# Fitting a Helical Minibinder to an RCK C-terminal Domain

A surface of strands and loops, where greasy side chains lie beside charged ones and exposed backbone, poses a chemical problem. A binder gains by shielding hydrocarbon from water, but pays for every polar group it buries without a partner. Here the surface belonged to a bacterial RCK C-terminal domain-containing protein, and the binder was a helical protein of 74 residues.

Target sequence: MLDTDVTISQTNYILGLIEQAIPDRAFIHLLNLRHADLAIIEATISEESPVAHQTVGEVDLPVSCVIAAIARRADVIVPGPDTEILPFDEIIAVTHRTEEDELRRLLVPD

Starting binder: MSSREEIRALAKIVVELVERLLEESGFPTDEDLAEVFEEALSELPPFGFDSDTVRRVVEAMFAAAKKALAKKSG

Computed backbone of the complex, before any changes:
Amino acid sequence: MLDTDVTISQTNYILGLIEQAIPDRAFIHLLNLRHADLAIIEATISEESPVAHQTVGEVDLPVSCVIAAIARRADVIVPGPDTEILPFDEIIAVTHRTEEDELRRLLVPD
Amino acid sequence: MSSREEIRALAKIVVELVERLLEESGFPTDEDLAEVFEEALSELPPFGFDSDTVRRVVEAMFAAAKKALAKKSG
């Protein structure tokens, strides 16, 4: 009774180890566009984030930064300037690599 | 597979296609975007997303890349 449950638990344990190897779960460098010196990043918005409950247009993003998508629960939102950012949103953005640290400081509090 | 994992997989495919276009053409155009979208749809395995969602995400990532590159002058 429950041999299946043991197998599922082992898989979840291994996935947890992989996630722990990612340095900084709130702000993740996903990919590079090497020829254009751009980075694609993922940032998870906390309740304490200064951008929580602001619209995309209100946030003072770095000049090269563009928010491409917001993953909210099971949905994907393609944001406009009036789209409100909420706690626990996962923001997918593209930015020049030289502005990545500024973007991190803006989205993820110390 | 969660929607986060699916978005990451789409992003990888778009990046690979965009980098190929940049090597061949330099700065991508709206016609290049249409080609990337059609190629991405033809190469993607079945995802949990429908084709409209895939199109919207690919278009958004490509538009973001174009906008970020264009801002260097202004």
């Amino acid at each position: 009774m429950l041999d299946t449950d043991v197998t599922i638990s082992q898989t979840n344990y291994i996935l947890g180890l992989i996630e722990q190897a990612i340095p900084d779960r709130a702000f993740i460098h996903l990919l590079n566009l090497r020829h254009a010196d751009l980075a694609i990043i993922e940032a998870t918005i906390s309740e304490e984030s200064p951008v929580a409950h602001q619209t995309v247009g209100e946030v003072d993003l770095p000049v090269s930064c563009v928010i491409a998508a917001i993953a909210r629960r099971a949905d994907v939102i393609v944001p406009g300037p009036d789209t409100e950012i909420l706690p626990f949103d996962e923001i997918i953005a593209v930015t020049h690599r030289t502005e990545e640290d500024e973007l991190r400081r803006l989205l993820v509090p110390d | 597979m969660s929607s986060r994992e699916e978005i990451r997989a789409l992003a990888k495919i778009v990046v690979e296609l965009v980098e190929r276009l940049l090597e061949e053409s330099g700065f991508p155009t709206d016609e290049d975007l249409a080609e990337v979208f059609e190629e991405a749809l033809s190469e993607l395995p079945p995802f949990g997303f429908d084709s409209d969602t895939v199109r919207r995400v690919v278009e958004a990532m490509f538009a973001a890349a174009k906008k970020a590159l264009a801002k260097k002058s202004g």

All structures and effects on binding described here came from computation, and none from experiment. The starting binder could not be placed on the target with confidence. Each new design was made from the best design so far and compared with it.

## Design 1: Glu19Ile

For binding to the target, Glu19Ile was predicted to be detrimental. It replaced an acid in the binder's first helix with a branched hydrocarbon. Neither version had a reliable pose, so contacts could not explain the loss. Glu19 stayed.

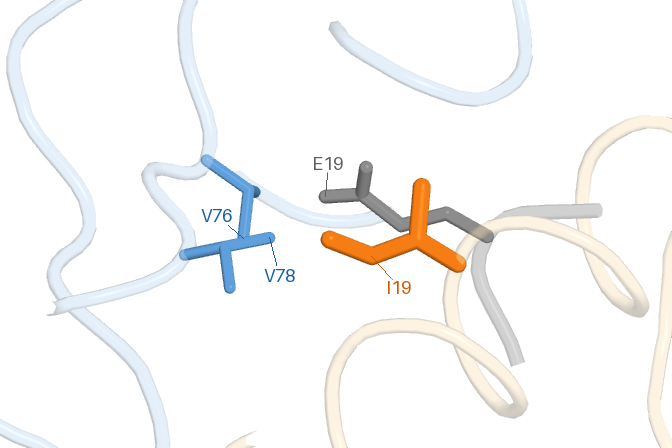
Glu19Ile near target Val76 and Val78, with the old side chain gray, the new one orange and target residues blue. Throughout, dashed lines are the polar contacts of just the one model drawn; only those that persist from model to model count as bonds in the text.

## Design 2: Ala68Asn

In the presence of Ala68Asn, predicted binding appeared essentially unaffected. The new amide, in the binder's third helix, rested against target Leu38 and His96. These contacts brought no evident advantage, and the starting binder remained the best design so far.

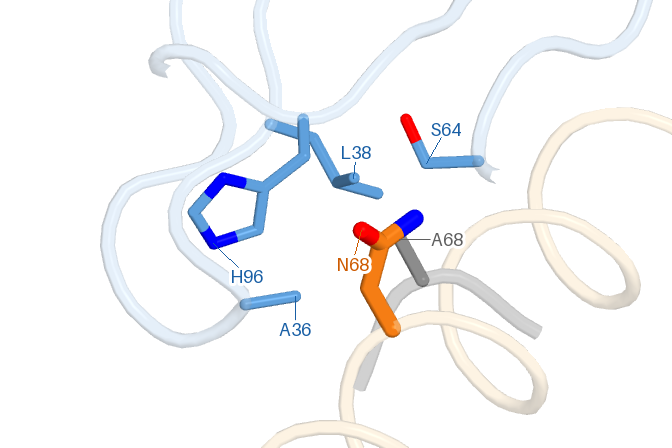
Ala68Asn with target Ala36, Leu38, Ser64 and His96.

## Design 3: Met61Trp + Ala64Arg + Lys67Arg

All told, the Met61Trp + Ala64Arg + Lys67Arg variant was predicted to bind the target more weakly. All three substitutions added bulk to the third helix, but the pose remained uncertain and none could be blamed individually. They were discarded.

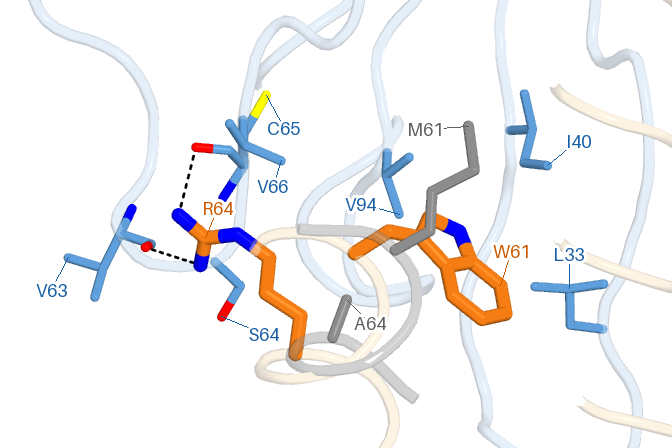
Met61Trp and Ala64Arg with target Leu33, Ile40, Val66, Val94 and nearby residues.

## Design 4: Ala11Ile

The Ala11Ile variant probably bound more strongly, according to the model. The binder now had a defined pose, with Ile11 of the first helix lying against target Ile92. Isoleucine reaches farther than alanine, and burying two hydrocarbon side chains together may have supplied a missing anchor. This became the best design so far.

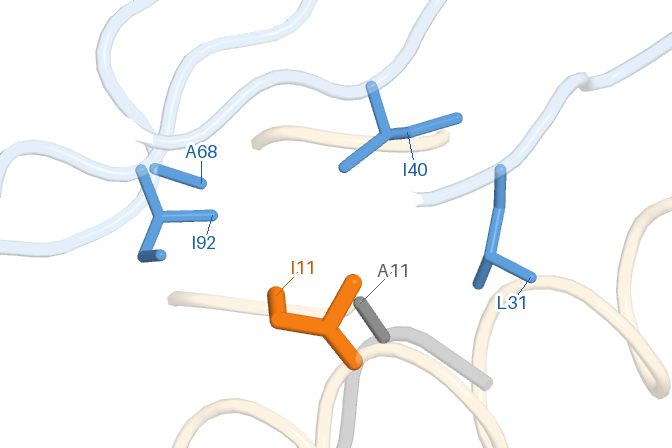
Ala11Ile with target Leu31, Ile40, Ala68 and Ile92.

## Design 5: Glu23Gly

With Glu23Gly, the modelled binder held the target about as firmly. Glu23, in the first helix, had leaned on target His35, whereas glycine only grazed it. That side-chain contact apparently contributed little. The substitution was not kept.

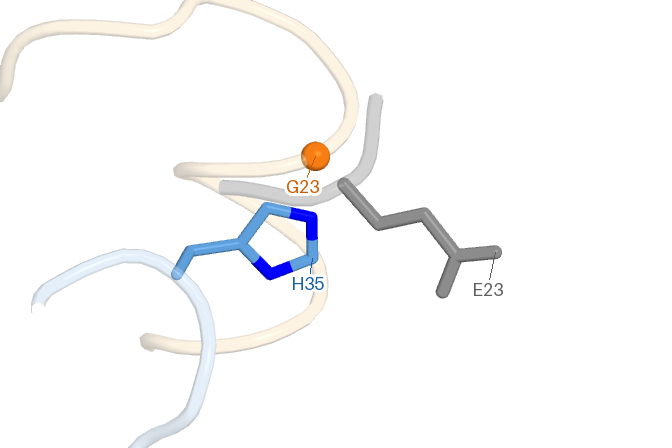
Glu23Gly beside target His35.

## Design 6: Arg56Pro

As for Arg56Pro, the binder ended up binding worse in the prediction. Both residues touched target Val78, so the contacts alone did not explain the result. Proline lacks the backbone NH that a helix uses for hydrogen bonding, and it may have strained the third helix. Arg56 stayed.

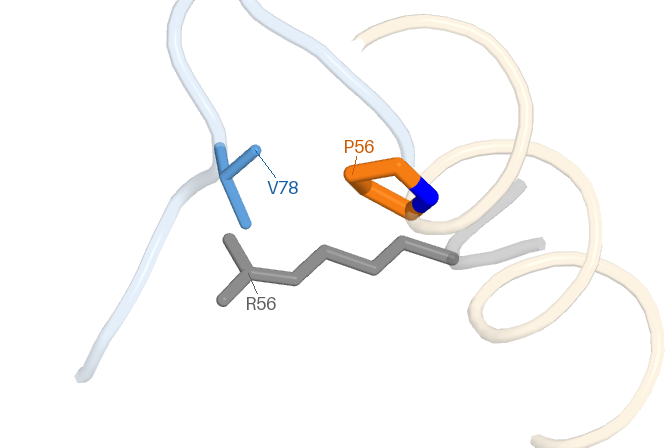
Arg56Pro beside target Val78.

## Design 7: Leu22Ser

For binding to the target, Leu22Ser was computed to be detrimental. Serine still met target His35, as leucine had, but the binder shifted. Its Glu19 stopped packing against His35, while its Lys67 and Lys72 reached target Val66 and His96, respectively. Leucine's larger nonpolar surface probably helped seat the first helix against the histidine ring, and it was retained.

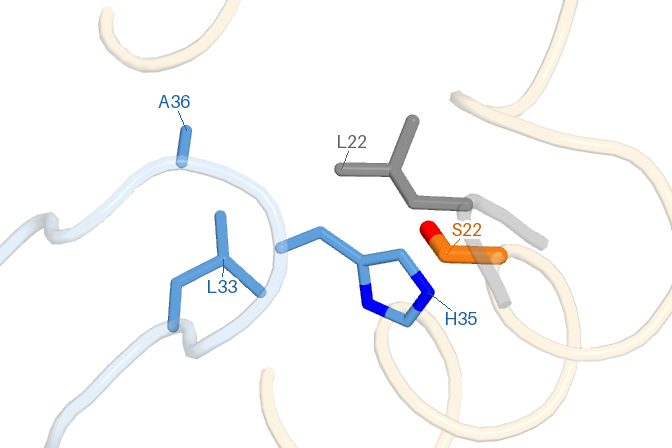
Leu22Ser with target Leu33, His35 and Ala36.

## Design 8: Arg4Met

In the presence of Arg4Met, modelled binding appeared enhanced. Arg4, near the start of the first helix, had touched target Glu42 and formed a salt bridge with target Glu90. Methionine gave up the bridge, stayed against both glutamates and added target Ile92. Nearby, binder Ile7 moved from target Ala69 to Ala71, and binder Ser3 left target Ala74.

Salt bridges near water often earn little, because each charge is already well solvated, so nonpolar contact with Ile92 may have been worth more. Met4 joined Ile11 in the best design so far.

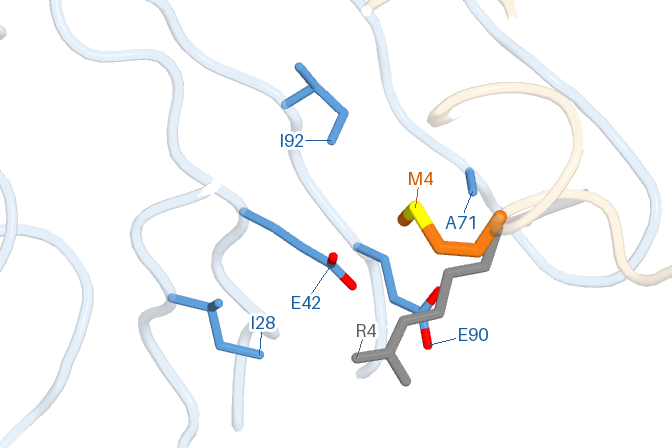
Arg4Met with target Ile28, Glu42, Ala71, Glu90 and Ile92.

## Design 9: Val57Ala

All told, the Val57Ala variant was predicted to bind the target far more weakly. Val57, in the third helix, had only brushed target Ala68 and Val78, yet shortening it left no dependable pose. Such faint contacts hardly accounted for the loss; valine may instead have supported the binder's own packing. It was retained.

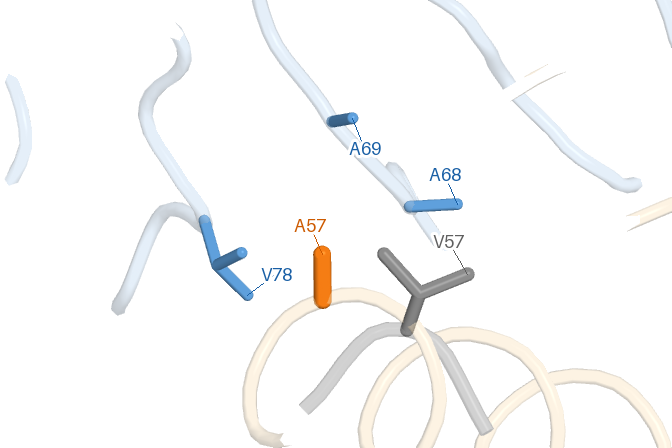
Val57Ala overlaid on the earlier pose, with target Ala68, Ala69 and Val78.

## Design 10: Ala64Asp

The Ala64Asp variant probably bound much less strongly, by the model's estimate. The methyl group of binder Ala64 had nestled against target Val66 and Val94, and with aspartate the binder could no longer be placed reliably. A carboxylate there would likely have shed water without finding a partner. The earlier failure of a variant containing Arg64 was consistent with this dislike of charge, though it did not isolate it. Ala64 stayed.

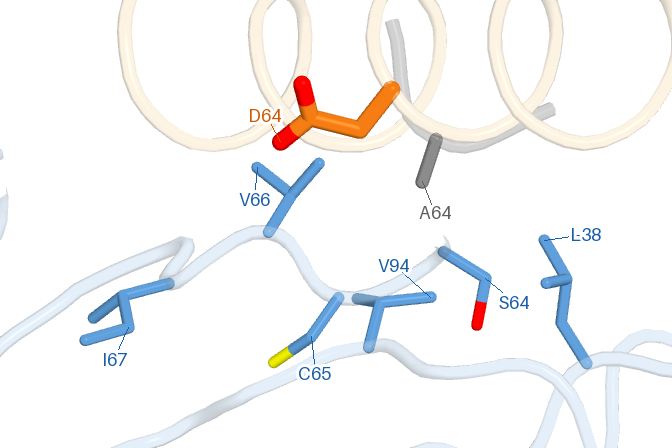
Ala64Asp overlaid on the earlier pose, with target Leu38, Val66, Val94 and nearby residues.

## Design 11: Ala68Leu

With Ala68Leu, the binder was predicted to hold the target far less firmly. Binder Ala68 had touched only target Leu38; leucine added target Ser64, Val66, Val94 and Thr95, but the pose moved. Binder Val57 gained target Val76, while binder Met61 lost target Leu33. Binder Glu19 lost both its packing against target Arg34 and its hydrogen bond to the target's His35 backbone.

Leucine's local gains thus seemed to disturb the wider fit. Asparagine had been tolerated here, but in a binder with no settled pose to disturb. Ala68 stayed.

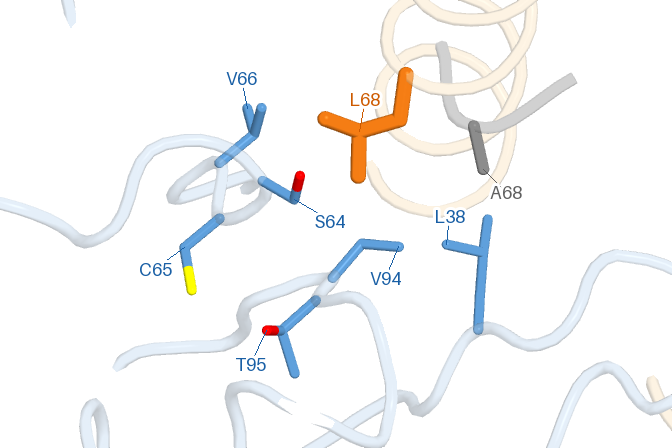
Ala68Leu with target Leu38, Ser64, Cys65, Val66, Val94 and Thr95.

## Design 12: Met4Ile + Ala63Leu + Lys71Leu

As for Met4Ile + Ala63Leu + Lys71Leu, the binder ended up with better predicted binding. Ile4 kept methionine's contacts with target Glu42, Glu90 and Ile92 and added Ala71. In the third helix, Leu63 packed against target Val66, which alanine had only skimmed. Position 71 stayed peripheral, trading a faint contact with target Glu99 for one with Ser64. Binder Ile7, Val15 and Thr53 also picked up target Ala69, Leu33 and Val78, respectively.

Broader nonpolar contact was a plausible cause, though no single substitution could be credited. All three were carried forward.

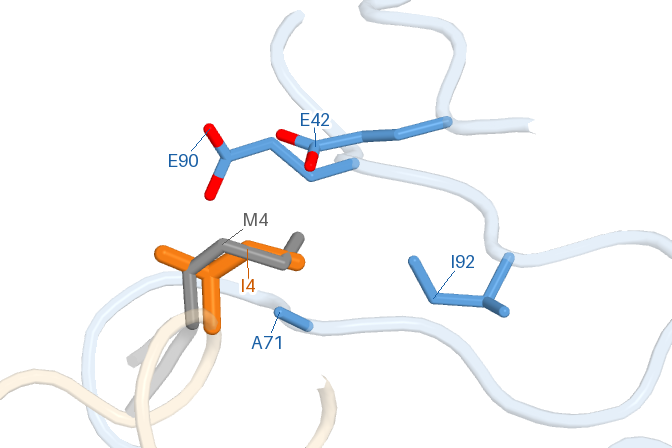
Met4Ile with target Glu42, Ala71, Glu90 and Ile92.

## Design 13: Ala60Lys

For binding to the target, Ala60Lys was predicted to be beneficial. Binder Ala60, in the third helix, had touched only target Ala68. Lysine lay across target Val66, Ala68 and Val78 and hydrogen-bonded to the backbone of target Pro79. Binder Arg56 gained a hydrogen bond to the target's Val78 backbone, although binder Thr53 and Ala64 lost contact with target Val78 and Leu38, respectively.

Lysine probably suited both kinds of chemistry here, with a hydrocarbon stem to cover the valines and an amine tip to reach a carbonyl. This became the best design so far.

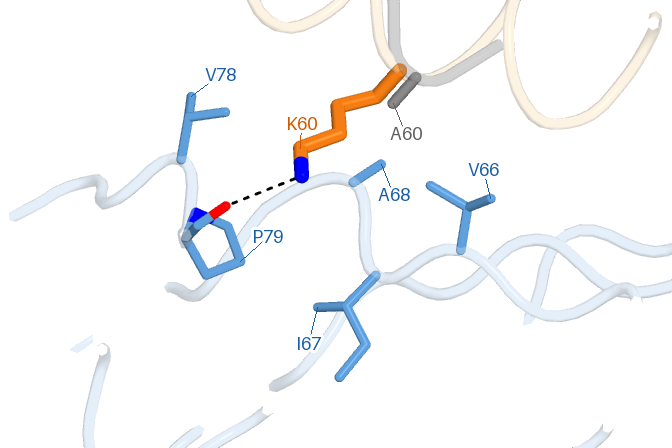
Ala60Lys with target Val66, Ile67, Ala68, Val78 and Pro79.

## Design 14: Lys60Ser

In the presence of Lys60Ser, computed binding appeared greatly diminished. Serine reached only target Ala68, giving up both valines and the Pro79 hydrogen bond. Binder Arg56 also lost its bond to the target's Val78 backbone. Polarity without length was apparently of little use, and Lys60 stayed.

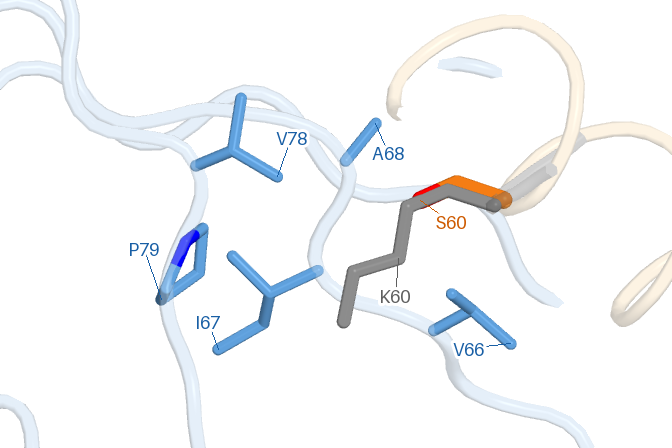
Lys60Ser with target Val66, Ile67, Ala68, Val78 and Pro79.

## Design 15: Lys60Val

All told, the Lys60Val variant was expected to bind the target more weakly. Valine kept target Val66 and Ala68 but missed Val78 and could not hydrogen-bond to Pro79. The penalty was smaller than serine's, suggesting that nonpolar packing supplied part of lysine's value and its reach and polar tip the rest. Lys60 again stayed.

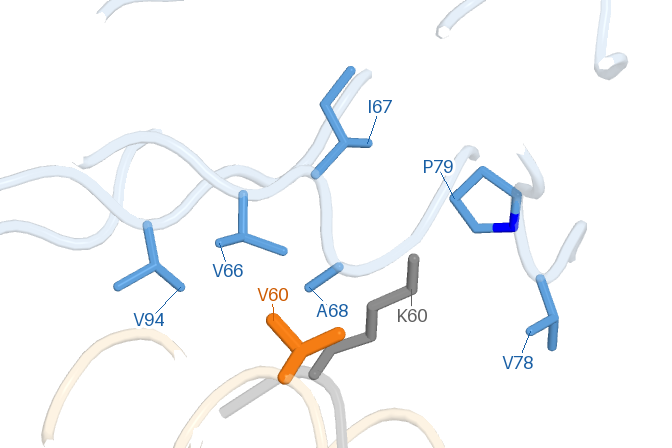
Lys60Val with target Val66, Ile67, Ala68, Val78, Pro79 and Val94.

## Design 16: Lys67Trp

The Lys67Trp variant probably bound far less strongly, the model indicated. Lys67, in the third helix, had hydrogen-bonded to the backbone of target Val63 and rested on target Ser64. Tryptophan found no lasting contact. Binder Ile11 gained target Ile40, and binder Lys60 bonded to the target's Ile67 backbone, but these did not compensate. A slender, flexible donor seemed to suit this loop better than a rigid ring, and Lys67 was retained.

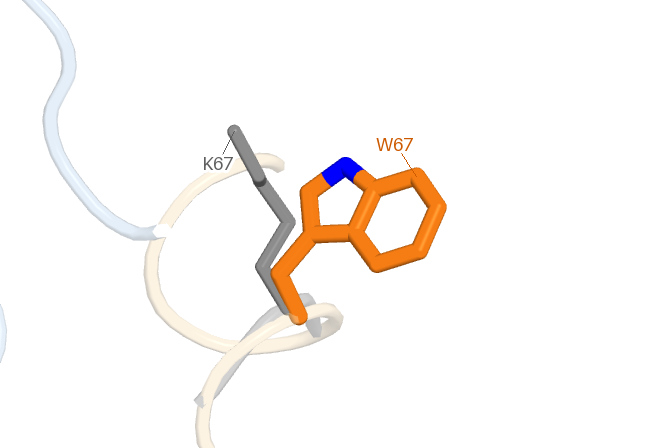
Lys67Trp, with no target residue close enough to be drawn.

## Design 17: Ser3Pro

With Ser3Pro, the modelled binder held the target roughly as firmly. Proline kept serine's contact with target Ala74 but lost its hydrogen bond to the target's Arg73 backbone. That bond may have been worth little, and proline is generally easier to accommodate at the start of a helix, as here, than within one. The substitution was not adopted.

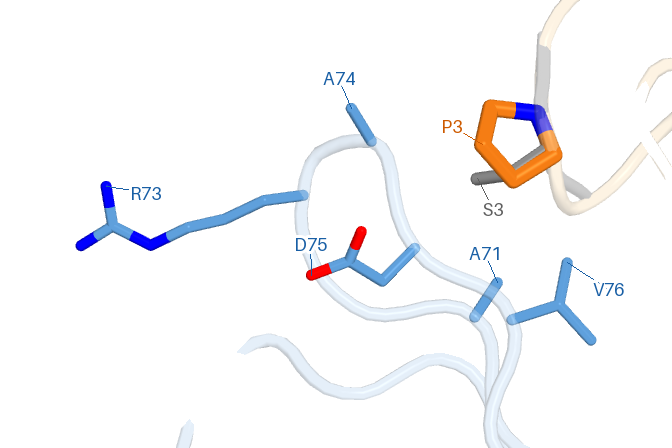
Ser3Pro with target Ala71, Arg73, Ala74, Asp75 and Val76.

## Design 18: Arg8Tyr

As for Arg8Tyr, the binder ended up binding much worse in the computation. Arg8, in the first helix, had formed a salt bridge with target Glu42; tyrosine lay against target Leu30 and Leu31 instead. Binder Glu19 gained a salt bridge with target Arg34, but binder Met61 and Leu69 lost target Leu33 and Ala36, respectively. Unlike the bridge at position 4, this one seemed important, perhaps because Glu42 needed a countercharge beside the nonpolar interface. Arg8 stayed.

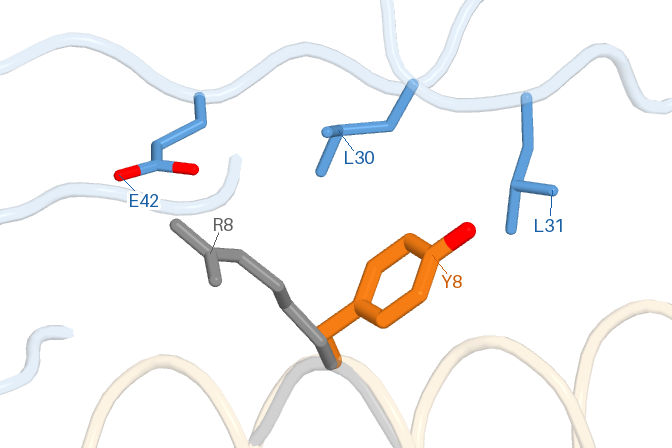
Arg8Tyr with target Leu30, Leu31 and Glu42.

## Design 19: Lys12His + Glu19Arg + Leu69Ile

For binding to the target, Lys12His + Glu19Arg + Leu69Ile was predicted to be highly detrimental. No reliable pose remained. Binder Lys12 had only grazed target Leu31, and binder Leu69 had rested on target Ala36. Glu19 had done more, packing along target Leu33, Arg34 and His35 and hydrogen-bonding to the Arg34 and His35 backbone and the His35 side chain.

Reversing that charge was the likeliest cause, in keeping with the earlier loss from Glu19Ile, but its effect was not isolated. All three were discarded.

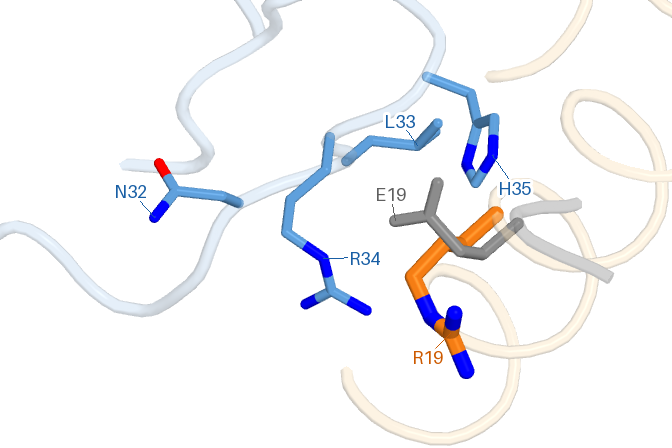
Glu19Arg overlaid on the earlier pose, with target Asn32, Leu33, Arg34 and His35.

## What the predictions favored at this site

The best design overall was design 13, which differed from the start by Arg4Ile + Ala11Ile + Ala60Lys + Ala63Leu + Lys71Leu. It had a confidently modelled interface and far better predicted binding than the starting binder.

Final binder: MSSIEEIRALIKIVVELVERLLEESGFPTDEDLAEVFEEALSELPPFGFDSDTVRRVVEKMFLAAKKALALKSG

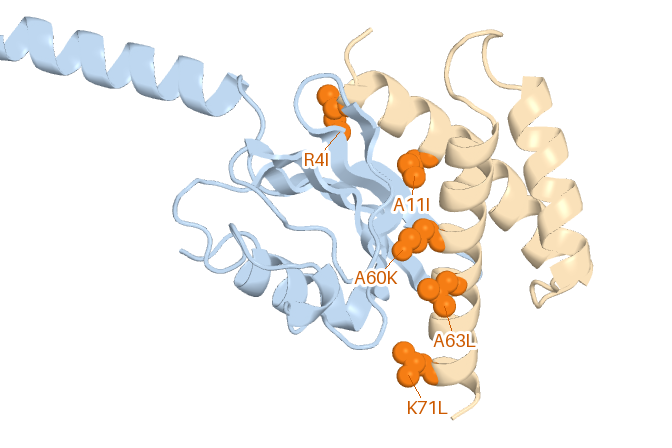
The final complex, with the target pale blue, the binder pale orange and side chains that differ from the start as orange spheres.

The predictions favored nonpolar side chains over the target's strands. In the first helix, binder Ile4, Ile7 and Ile11 converged on target Ile92, while Val15 and Val18 covered target Leu33. In the third, binder Met61, Leu63 and Ala64 together covered target Leu33, Val66 and Val94. Binder positions 64 and 68 were best left as alanine, and Leu22 and Val57 were worth keeping at full size.

Around this core, the models favored polar side chains with specific partners: binder Arg8 for target Glu42, an acid at binder position 19 for the target's Arg34 and His35 loop, and long lysines at binder positions 60 and 67 for the target's Pro79 and Val63 backbone. Binder positions 3 and 23 were more forgiving.

The changes to avoid, by these predictions, were charge at binder position 64, leucine at 68, proline at 56, short side chains at 60, and aromatic rings in place of Arg8 or Lys67.